The target is a Dabb family protein from Bacillaceae; the sequence may be one domain of it.

Target sequence: MKHQIEHLVFFKFKEGTQEIDKNELVNRFRSLEGNIPGLESVSVGLNTTVEQEFADYEFGMRMLFENREMLAAYQLHPNHLEAVQLVGDIVDDVALVDFEISKL

Starting minibinder sequence: SEELESKRRLLEMMKERMIPFEEVLEEYIERREREAEEGEEEGDEEEARHYRSIVRLLKHNKDSPEEVIEELEEEIEELEEEEEEQ

Folding the sequences together gives this model.
Amino acid sequence: MKHQIEHLVFFKFKEGTQEIDKNELVNRFRSLEGNIPGLESVSVGLNTTVEQEFADYEFGMRMLFENREMLAAYQLHPNHLEAVQLVGDIVDDVALVDFEISKL
Amino acid sequence: SEELESKRRLLEMMKERMIPFEEVLEEYIERREREAEEGEEEGDEEEARHYRSIVRLLKHNKDSPEEVIEELEEEIEELEEEEEEQ
């Protein structure tokens, strides 16, 4: 039985990272919607949590994939590789959560 | 079959992309390893542990598409055997 995959990604930026660079990363990931086979939707943005003890992850992203194979194919996609290189320049920490959801 | 042809196309594409993916990820891993070493040299153990955690995560992410490729190969072999038995 095939399940959709929720792919959740959270970043902490290196100290001193400029807002323009943070927004460039957001735009890079948002631009993937409609251009990656099997990627059904993207939600991505910068954290607006006001409580400082809960605001350490400054960047949040949710991607919904048709199935596990499409998530793996995305990981190998050239546009994802470009994003990974940008992540490597300005990101200090990454948290990942993947889980399956059943189609109704 | 359409299912077999679709899986074959996906497998071929994933294998072709795997090479540049590994090269990029290796460079990122090496950079984070150097940052962890720099933290150790400066006596910043929290920073060093942080970057080592990132390295472990990145190495784990290399395994995920490899596992999918292996499973897809097995599925294709099973489908090919079923079609040959007819």
């Amino acid at each position: 039985m095939k399940h959709q995959i929720e792919h959740l990604v959270f970043f902490k930026f290196k100290e001193g990272t400029q807002e323009i660079d943070k927004n460039e990363l957001v735009n890079r990931f948002r631009s993937l919607e409609g251009n990656i086979p099997g990627l059904e939707s993207v939600s991505v943005g910068l954290n607006t949590t006001v409580e400082q003890e809960f605001a350490d992850y400054e960047f949040g992203m949710r991607m919904l994939f048709e199935n596990r194979e499409m998530l793996a194919a995305y990981q190998l996609h050239p546009n994802h590789l470009e994003a990974v290189q940008l992540v490597g320049d300005i990101v200090d920490d990454v948290a990942l959560v993947d889980f399956e959801i059943s189609k109704l | 079959s359409e299912e077999l042809e679709s899986k074959r196309r996906l497998l071929e594409m994933m294998k072709e992309r795997m090479i540049p993916f590994e090269e990029v990820l290796e460079e990122y891993i090496e950079r984070r390893e150097r940052e962890a070493e720099e933290g150790e040299e400066e006596g910043d153990e929290e920073e060093a542990r942080h970057y080592r955690s990132i390295v472990r995560l990145l190495k784990h992410n290399k395994d995920s598409p490899e596992e999918v490729i292996e499973e897809l190969e097995e599925e294709i072999e099973e489908l090919e055997e079923e079609e040959e038995e007819q």

All structures and binding effects described here are inferred by computation, not observed in experiments.

## Round 1: position 28

What happens if tyrosine 28 to methionine is the only change, in the binder's first helix?

Prediction: The change is expected to reduce affinity greatly, so the parent sequence stays as it is. In the parent, the binder's Tyr28 rests against the target's Val84. With Met28, the model no longer settles on a trustworthy bound arrangement, so there are no new contacts to read. A likely factor is that methionine is flexible and greasy, with neither the aromatic ring nor the hydroxyl of tyrosine.

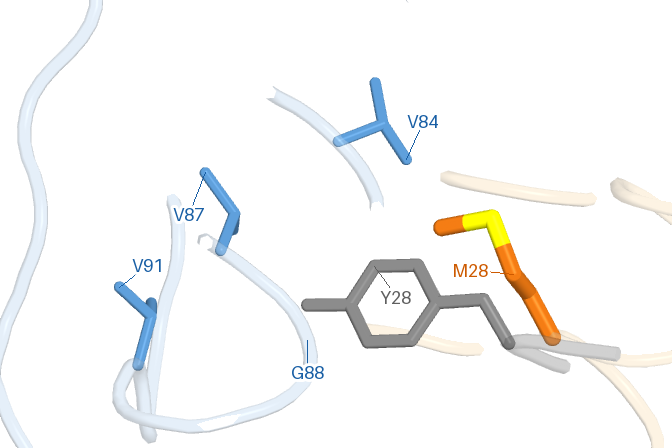
Tyrosine 28 to methionine, laid onto the parent's pose, with the old side chain gray, the new one orange and target residues Val84, Val87, Gly88 and Val91 blue. Each close-up shows one of several predicted models, with close polar atoms joined by dashes; the text goes by what most predictions agree on, which may be fewer bonds.

## Round 2: positions 7 and 32

Can helix 1 take two changes at once, lysine 7 to arginine and arginine 32 to proline?

Prediction: Together they are expected to reduce affinity greatly, and neither is carried forward. In the parent, Lys7 lies near the target's Lys2 and Arg32 near its Lys14, both pairings of like charge. The double variant gives no reliable complex. Arginine keeps the positive charge at position 7, whereas proline fits poorly inside a helix, so Pro32 is the likelier culprit, though the pair is never separated.

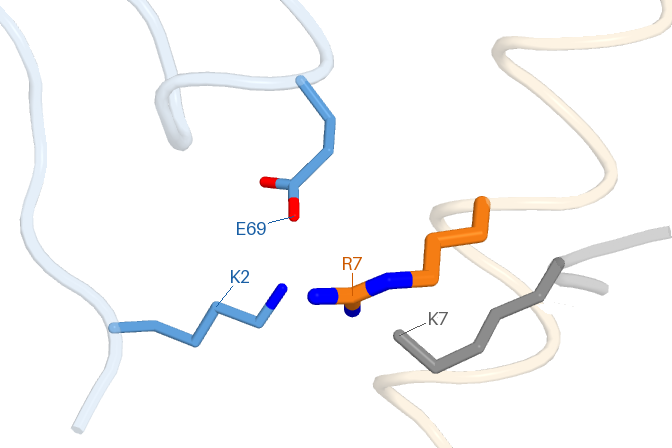
Lysine 7 to arginine, laid onto the parent's pose, with target residues Lys2 and Glu69.

## Round 3: position 68

How does the binder fare with valine 68 to glycine, in its second helix?

Prediction: Affinity is expected to fall greatly, and the parent sequence is kept. Val68 sits against the target's Arg68, Glu69 and Ala72. Once it becomes glycine, the predicted complex loses its definition. Glycine has no side chain to fill that space, which probably contributes.

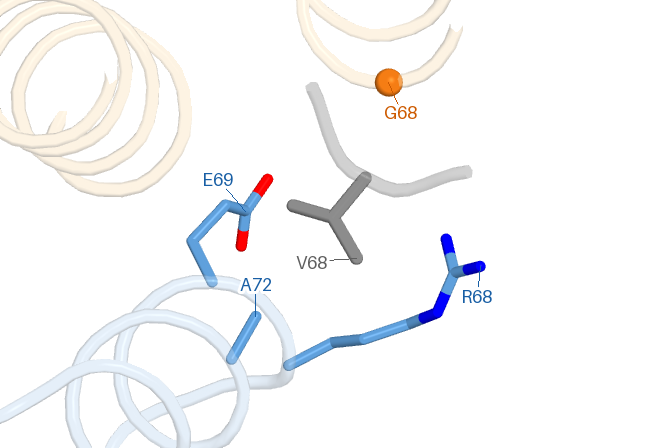
Valine 68 to glycine, laid onto the parent's pose, with target residues Arg68, Glu69 and Ala72.

## Round 4: positions 24 and 28

What do two conservative changes in helix 1 do together: valine 24 to leucine and tyrosine 28 to phenylalanine?

Prediction: The pair is expected to reduce affinity greatly, leaving the parent sequence in place. Val24 touches the target's Leu81 and Gln85, and Tyr28 touches Val84; the variant yields no dependable interface to compare. Leucine is slightly larger than valine, and phenylalanine lacks tyrosine's hydroxyl, but the contacts do not show which difference matters or why the drop is so large.

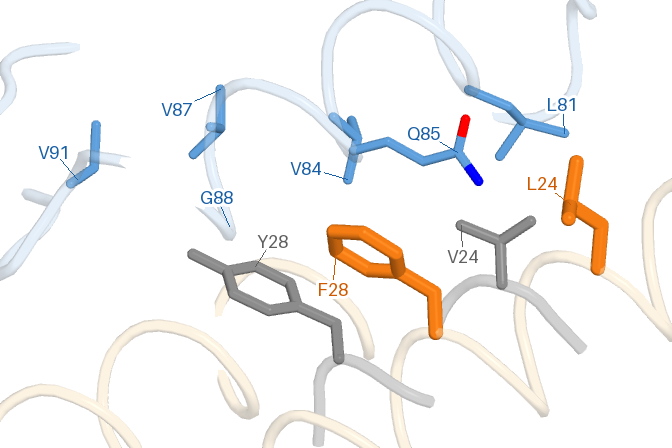
Valine 24 to leucine and tyrosine 28 to phenylalanine, with target residues Leu81, Val84, Gln85, Val87, Gly88 and Val91.

## Round 5: position 17

What follows from arginine 17 to tryptophan, in the middle of helix 1?

Prediction: This change is expected to enhance affinity greatly, and Trp17 joins the parent sequence. Both the old and the new side chain lie against the target's Leu76, His77 and Pro78. The gain comes despite lost contacts elsewhere, including the salt bridge from the binder's Glu67 to the target's Arg68. A broad aromatic surface probably suits this largely uncharged patch better than a charged arginine.

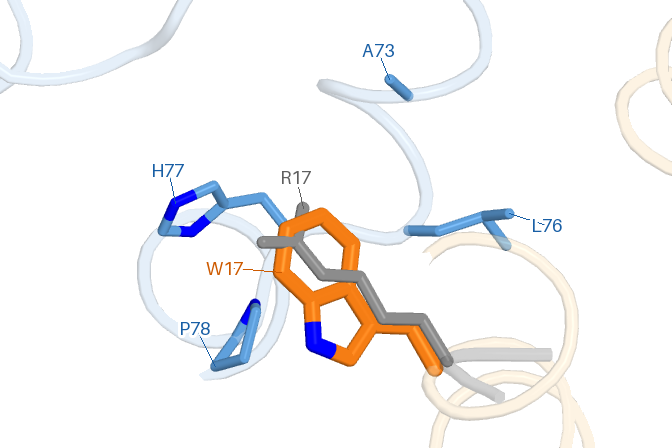
Arginine 17 to tryptophan, with target residues Ala73, Leu76, His77 and Pro78.

## Round 6: position 65

Does proline 65 to lysine, in helix 2, help or hurt?

Prediction: It is expected to reduce affinity, so Pro65 remains. Proline touches the target's Gln75 and Leu76. Lysine keeps both, adds Ala72 and gains a hydrogen bond to Gln75, yet the binder's Phe21 loses Gln75 and its Val68 loses Glu69. Perhaps a long, charged side chain disturbs its greasy neighbors; the added contacts alone would not suggest a loss.

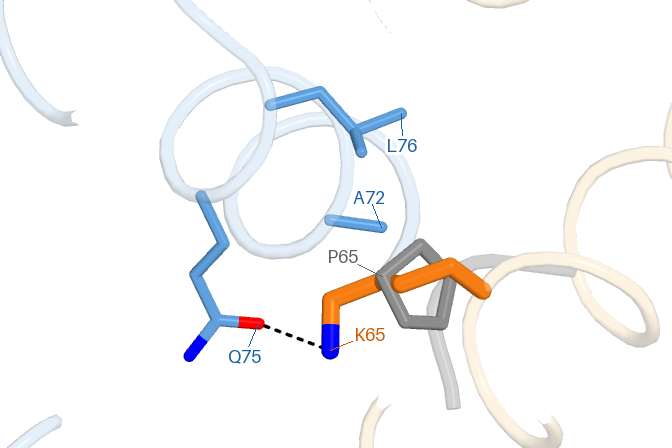
Proline 65 to lysine, with target residues Ala72, Gln75 and Leu76.

## Round 7: position 21

Can a small polar residue serve in helix 1, with phenylalanine 21 to threonine?

Prediction: The change is expected to reduce affinity greatly, and the parent sequence is unchanged. Phe21 covers the target's Gln75 and Leu76. Thr21 still meets Leu76, and its side chain hydrogen-bonds to that residue's backbone, while the binder's Asn61 gains a hydrogen bond to Gln75. These do not appear to make up for the lost aromatic bulk, and Val24 and Tyr28 each lose a contact as well.

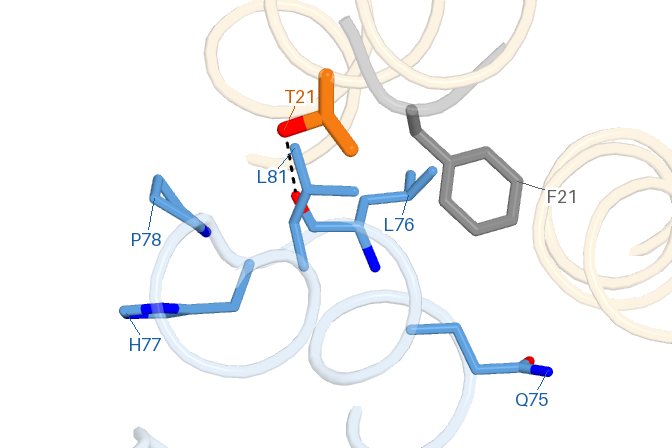
Phenylalanine 21 to threonine, with target residues Gln75, Leu76, His77, Pro78 and Leu81.

## Round 8: position 31

What becomes of the complex with arginine 31 to proline, late in helix 1?

Prediction: Affinity is expected to drop greatly, and Arg31 stays. In the parent, it forms a salt bridge with the target's Asp89. The proline variant has no convincing bound model. Proline carries no positive charge to answer that aspartate, which may be part of the cause.

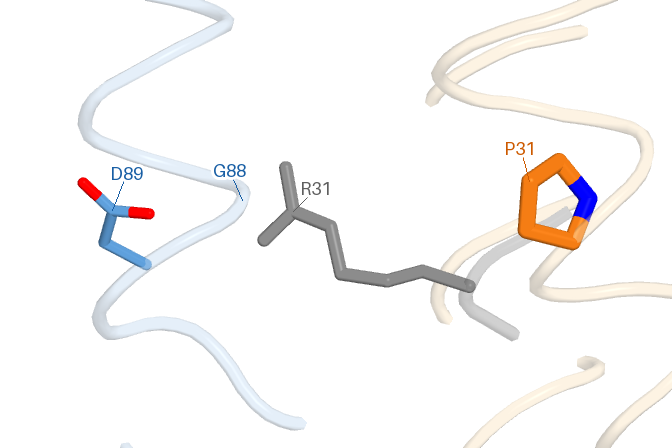
Arginine 31 to proline, laid onto the parent's pose, with target residues Gly88 and Asp89.

## Round 9: position 68 again

If glycine is too small for position 68, what about a long, charged residue, valine 68 to lysine?

Prediction: This too is expected to reduce affinity greatly, and the parent sequence keeps its valine. Val68 touches the target's Glu69 and Ala72. Lys68 holds on to Ala72 but comes close to Arg68, another positive charge, and loses Glu69. That repulsion is a plausible reason for the fall. The binder's Phe21 and Pro65 also lose their contacts with Gln75.

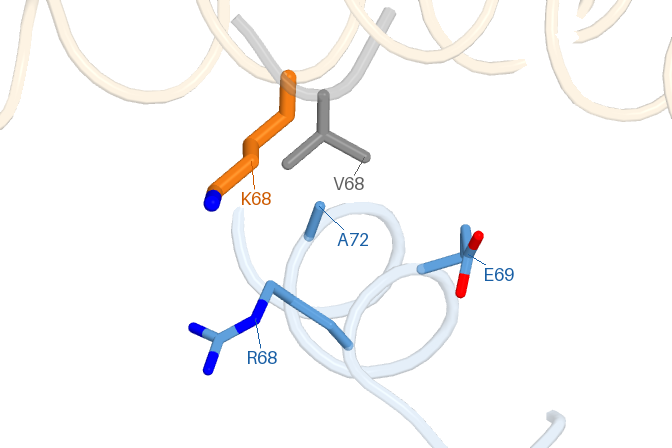
Valine 68 to lysine, with target residues Arg68, Glu69 and Ala72.

## Round 10: positions 21 and 65

What if phenylalanine 21 to tyrosine in helix 1 is paired with proline 65 to alanine in helix 2?

Prediction: The pair is expected to enhance affinity, and both changes enter the parent sequence. Phe21 touches the target's Gln75 and Leu76; Tyr21 touches Leu76 and Leu81. Ala65 keeps Leu76 but gives up Gln75. Elsewhere, the binder's Glu47 gains a salt bridge with Lys14, while His50 loses contacts with Asp92 and Asp93. Tyrosine retains an aromatic ring, which probably helps it fit, but the gain cannot be assigned to either change alone.

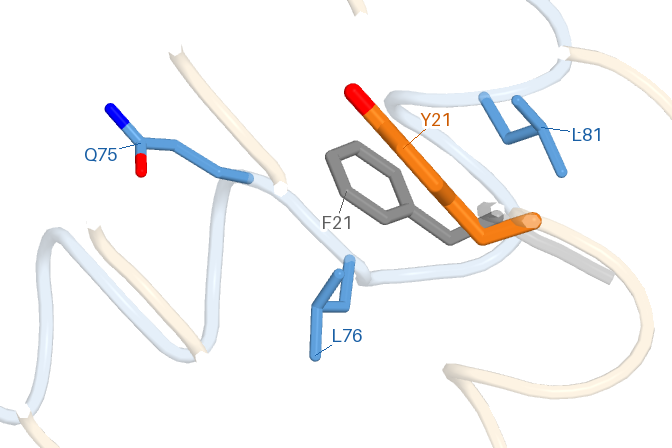
Phenylalanine 21 to tyrosine, with target residues Gln75, Leu76 and Leu81.

## Round 11: positions 28 and 54

How does the updated parent respond to tyrosine 28 to methionine in helix 1 together with isoleucine 54 to leucine in helix 2?

Prediction: Together they are expected to reduce affinity, and neither is kept. Tyr28 now hydrogen-bonds through its side chain to the backbone of the target's Gln85 and rests on Gly88; Met28 holds no lasting contact. Ile54 sits on Val87 and Gly88, while Leu54 only grazes Val84 and Gly88. Methionine's lack of a hydroxyl probably matters, though the share owed to Leu54 is unknown.

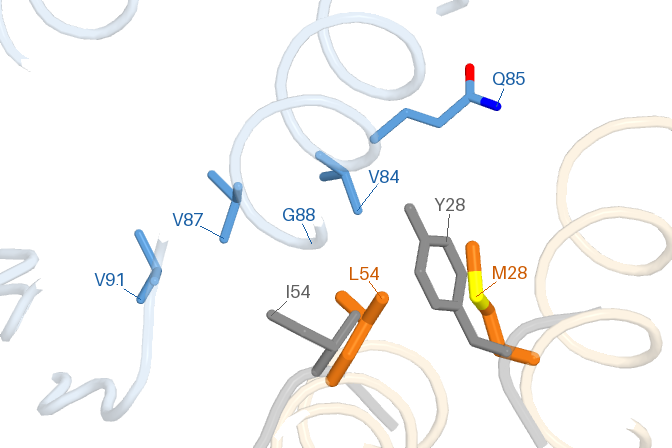
Tyrosine 28 to methionine and isoleucine 54 to leucine, with target residues Val84, Gln85, Val87, Gly88 and Val91.

## Round 12: positions 56 and 71

What do two helix 2 changes do, arginine 56 to tryptophan and glutamate 71 to leucine?

Prediction: They are expected to reduce affinity, and the parent sequence stands. Neither Arg56 nor Trp56 makes a stable contact with the target. Glu71 forms a salt bridge with the target's Arg68, which Leu71 merely brushes. Losing that charge pairing is the clearest explanation, even with a new salt bridge from the binder's Arg49 to Asp92, but the two changes are not tested apart.

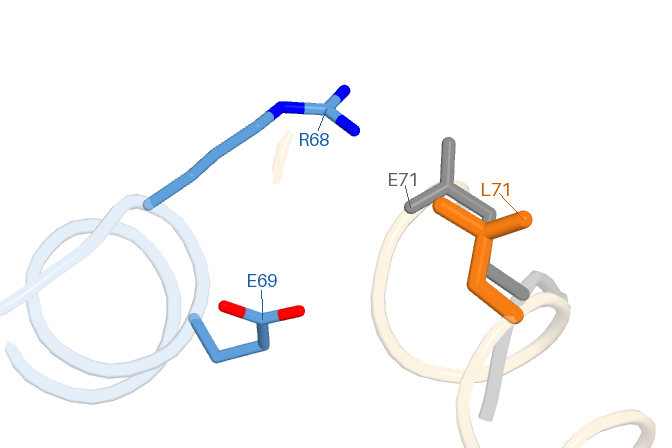
Glutamate 71 to leucine, with target residues Arg68 and Glu69.

## Round 13: positions 46 and 50

What is the effect of adding positive charge to helix 2 through glutamate 46 to lysine and histidine 50 to arginine?

Prediction: The two are expected to enhance affinity, and both are carried forward. Glu46 lies near the target's acidic Glu15 and Asp92, despite a hydrogen bond to the backbone of Glu15; Lys46 has only slight contact with Glu15. Arg50 keeps its hydrogen bonds to the backbones of Gly88 and Val91 and gains contact with Asp92, though it also sits near the like-charged Lys14. Better charge balance beside the acidic residues may explain the gain, with credit shared between the changes.

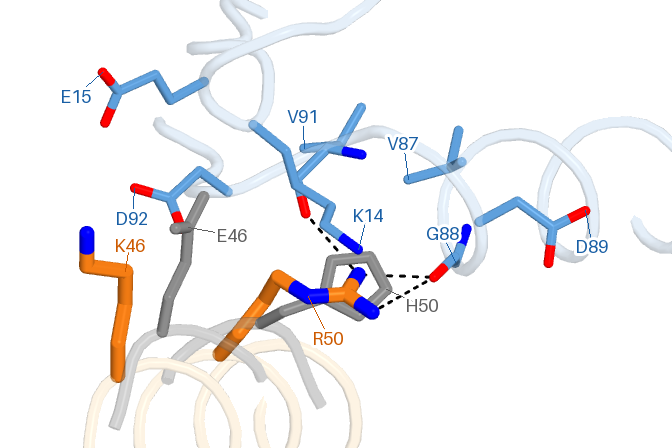
Glutamate 46 to lysine and histidine 50 to arginine, with target residues Lys14, Glu15, Val87, Gly88, Asp89, Val91 and Asp92.

## Round 14: position 21 again

Does position 21 accept tyrosine 21 to glutamine?

Prediction: The change is expected to reduce affinity, so Tyr21 stays. Tyrosine touches the target's Leu76 and Leu81; glutamine keeps only Leu76. Binder residues Tyr28, Ile54 and Leu58 gain contacts, but Arg50 loses its hydrogen bond to the backbone of Val91. Glutamine is polar and has no ring, so it probably covers the two leucines less well.

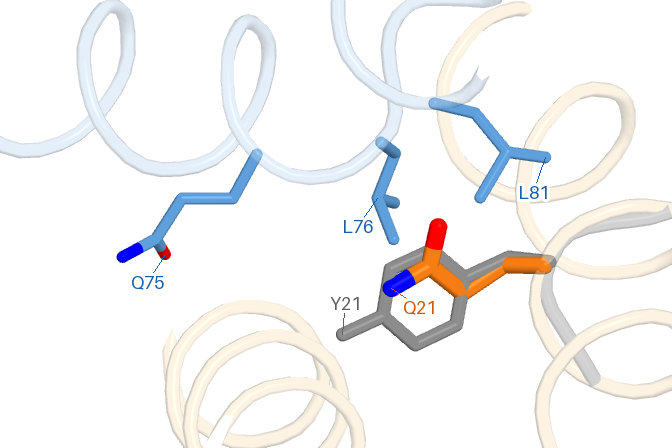
Tyrosine 21 to glutamine, with target residues Gln75, Leu76 and Leu81.

## Round 15: positions 10 and 31

What if helix 1 takes leucine 10 to histidine and arginine 31 to glutamate together?

Prediction: The combination is expected to reduce affinity, and the parent sequence keeps Leu10 and Arg31. Leu10 rests on the target's Met70, whereas His10 has only faint contact with Glu69, Met70 and Ala73. Arg31 touches Asp89 lightly, and Glu31 makes no durable contact. Histidine is more polar than leucine and so probably suits Met70 less, but the separate effects remain unknown.

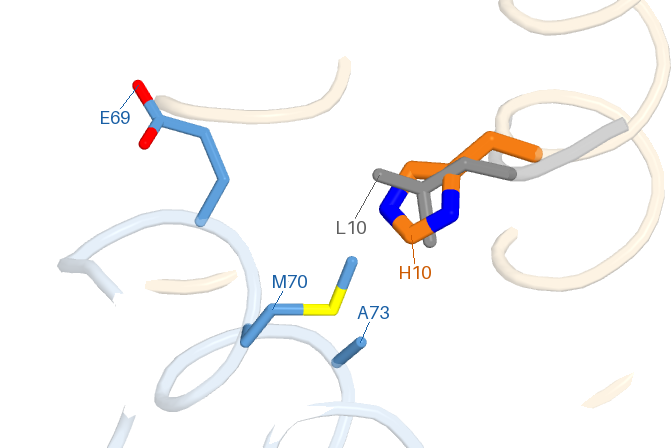
Leucine 10 to histidine, with target residues Glu69, Met70 and Ala73.

## Round 16: position 57

How much depends on the greasy side chain in helix 2 when leucine 57 to glutamine is made?

Prediction: Affinity is expected to remain about the same, and the change is not adopted. Leu57 lies on the target's Val94 and Leu96, while Gln57 barely reaches Leu96. Tyr28, Arg50 and Ile54 each lose a contact too. Polar glutamine seems a poorer match for these residues, yet the contacts do not explain why so little affinity is lost.

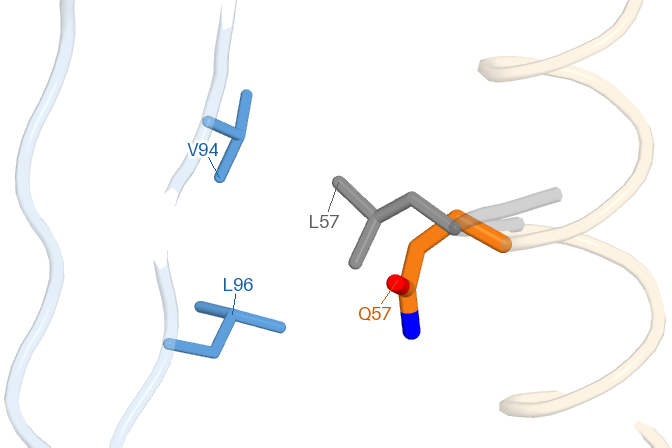
Leucine 57 to glutamine, with target residues Val94 and Leu96.

## What this target wants from a binder

The best design overall is the parent sequence from round 13. It carries Trp17, Tyr21, Lys46, Arg50 and Ala65, and its predicted affinity is far better than that of the starting design.

Best design: SEELESKRRLLEMMKEWMIPYEEVLEEYIERREREAEEGEEEGDEKEARRYRSIVRLLKHNKDSAEEVIEELEEEIEELEEEEEEQ

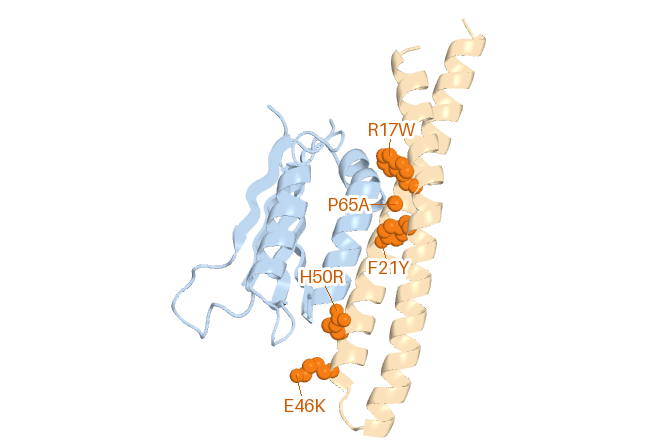
The whole complex, with the target pale blue, the binder pale orange and the side chains that differ from the start shown as orange spheres.

The predictions favor a broad, mostly greasy face on helix 1, set against the target's Leu76, His77, Pro78 and Leu81. Tryptophan at position 17 has the clearest support, since it is tested alone. Position 21 favors an aromatic residue: threonine and glutamine both do worse, while tyrosine does well alongside Ala65. At position 28, every replacement tried lowers predicted affinity, which favors keeping tyrosine, although only one of those tests is a single change.

On helix 2, position 68 favors valine, with glycine and lysine both far worse beside Arg68, Glu69 and Ala72. Position 65 favors a compact, uncharged residue over lysine. Near Glu15 and Asp92, the paired Lys46 and Arg50 look favorable, and Glu71 appears useful opposite Arg68, though its replacement is tested only alongside another change. Position 57 seems more tolerant.

The predictions advise against proline at position 31 and, less certainly, at position 32. They also caution against small or polar substitutes where aromatic residues cover the target's leucines, and against positive charge beside Arg68.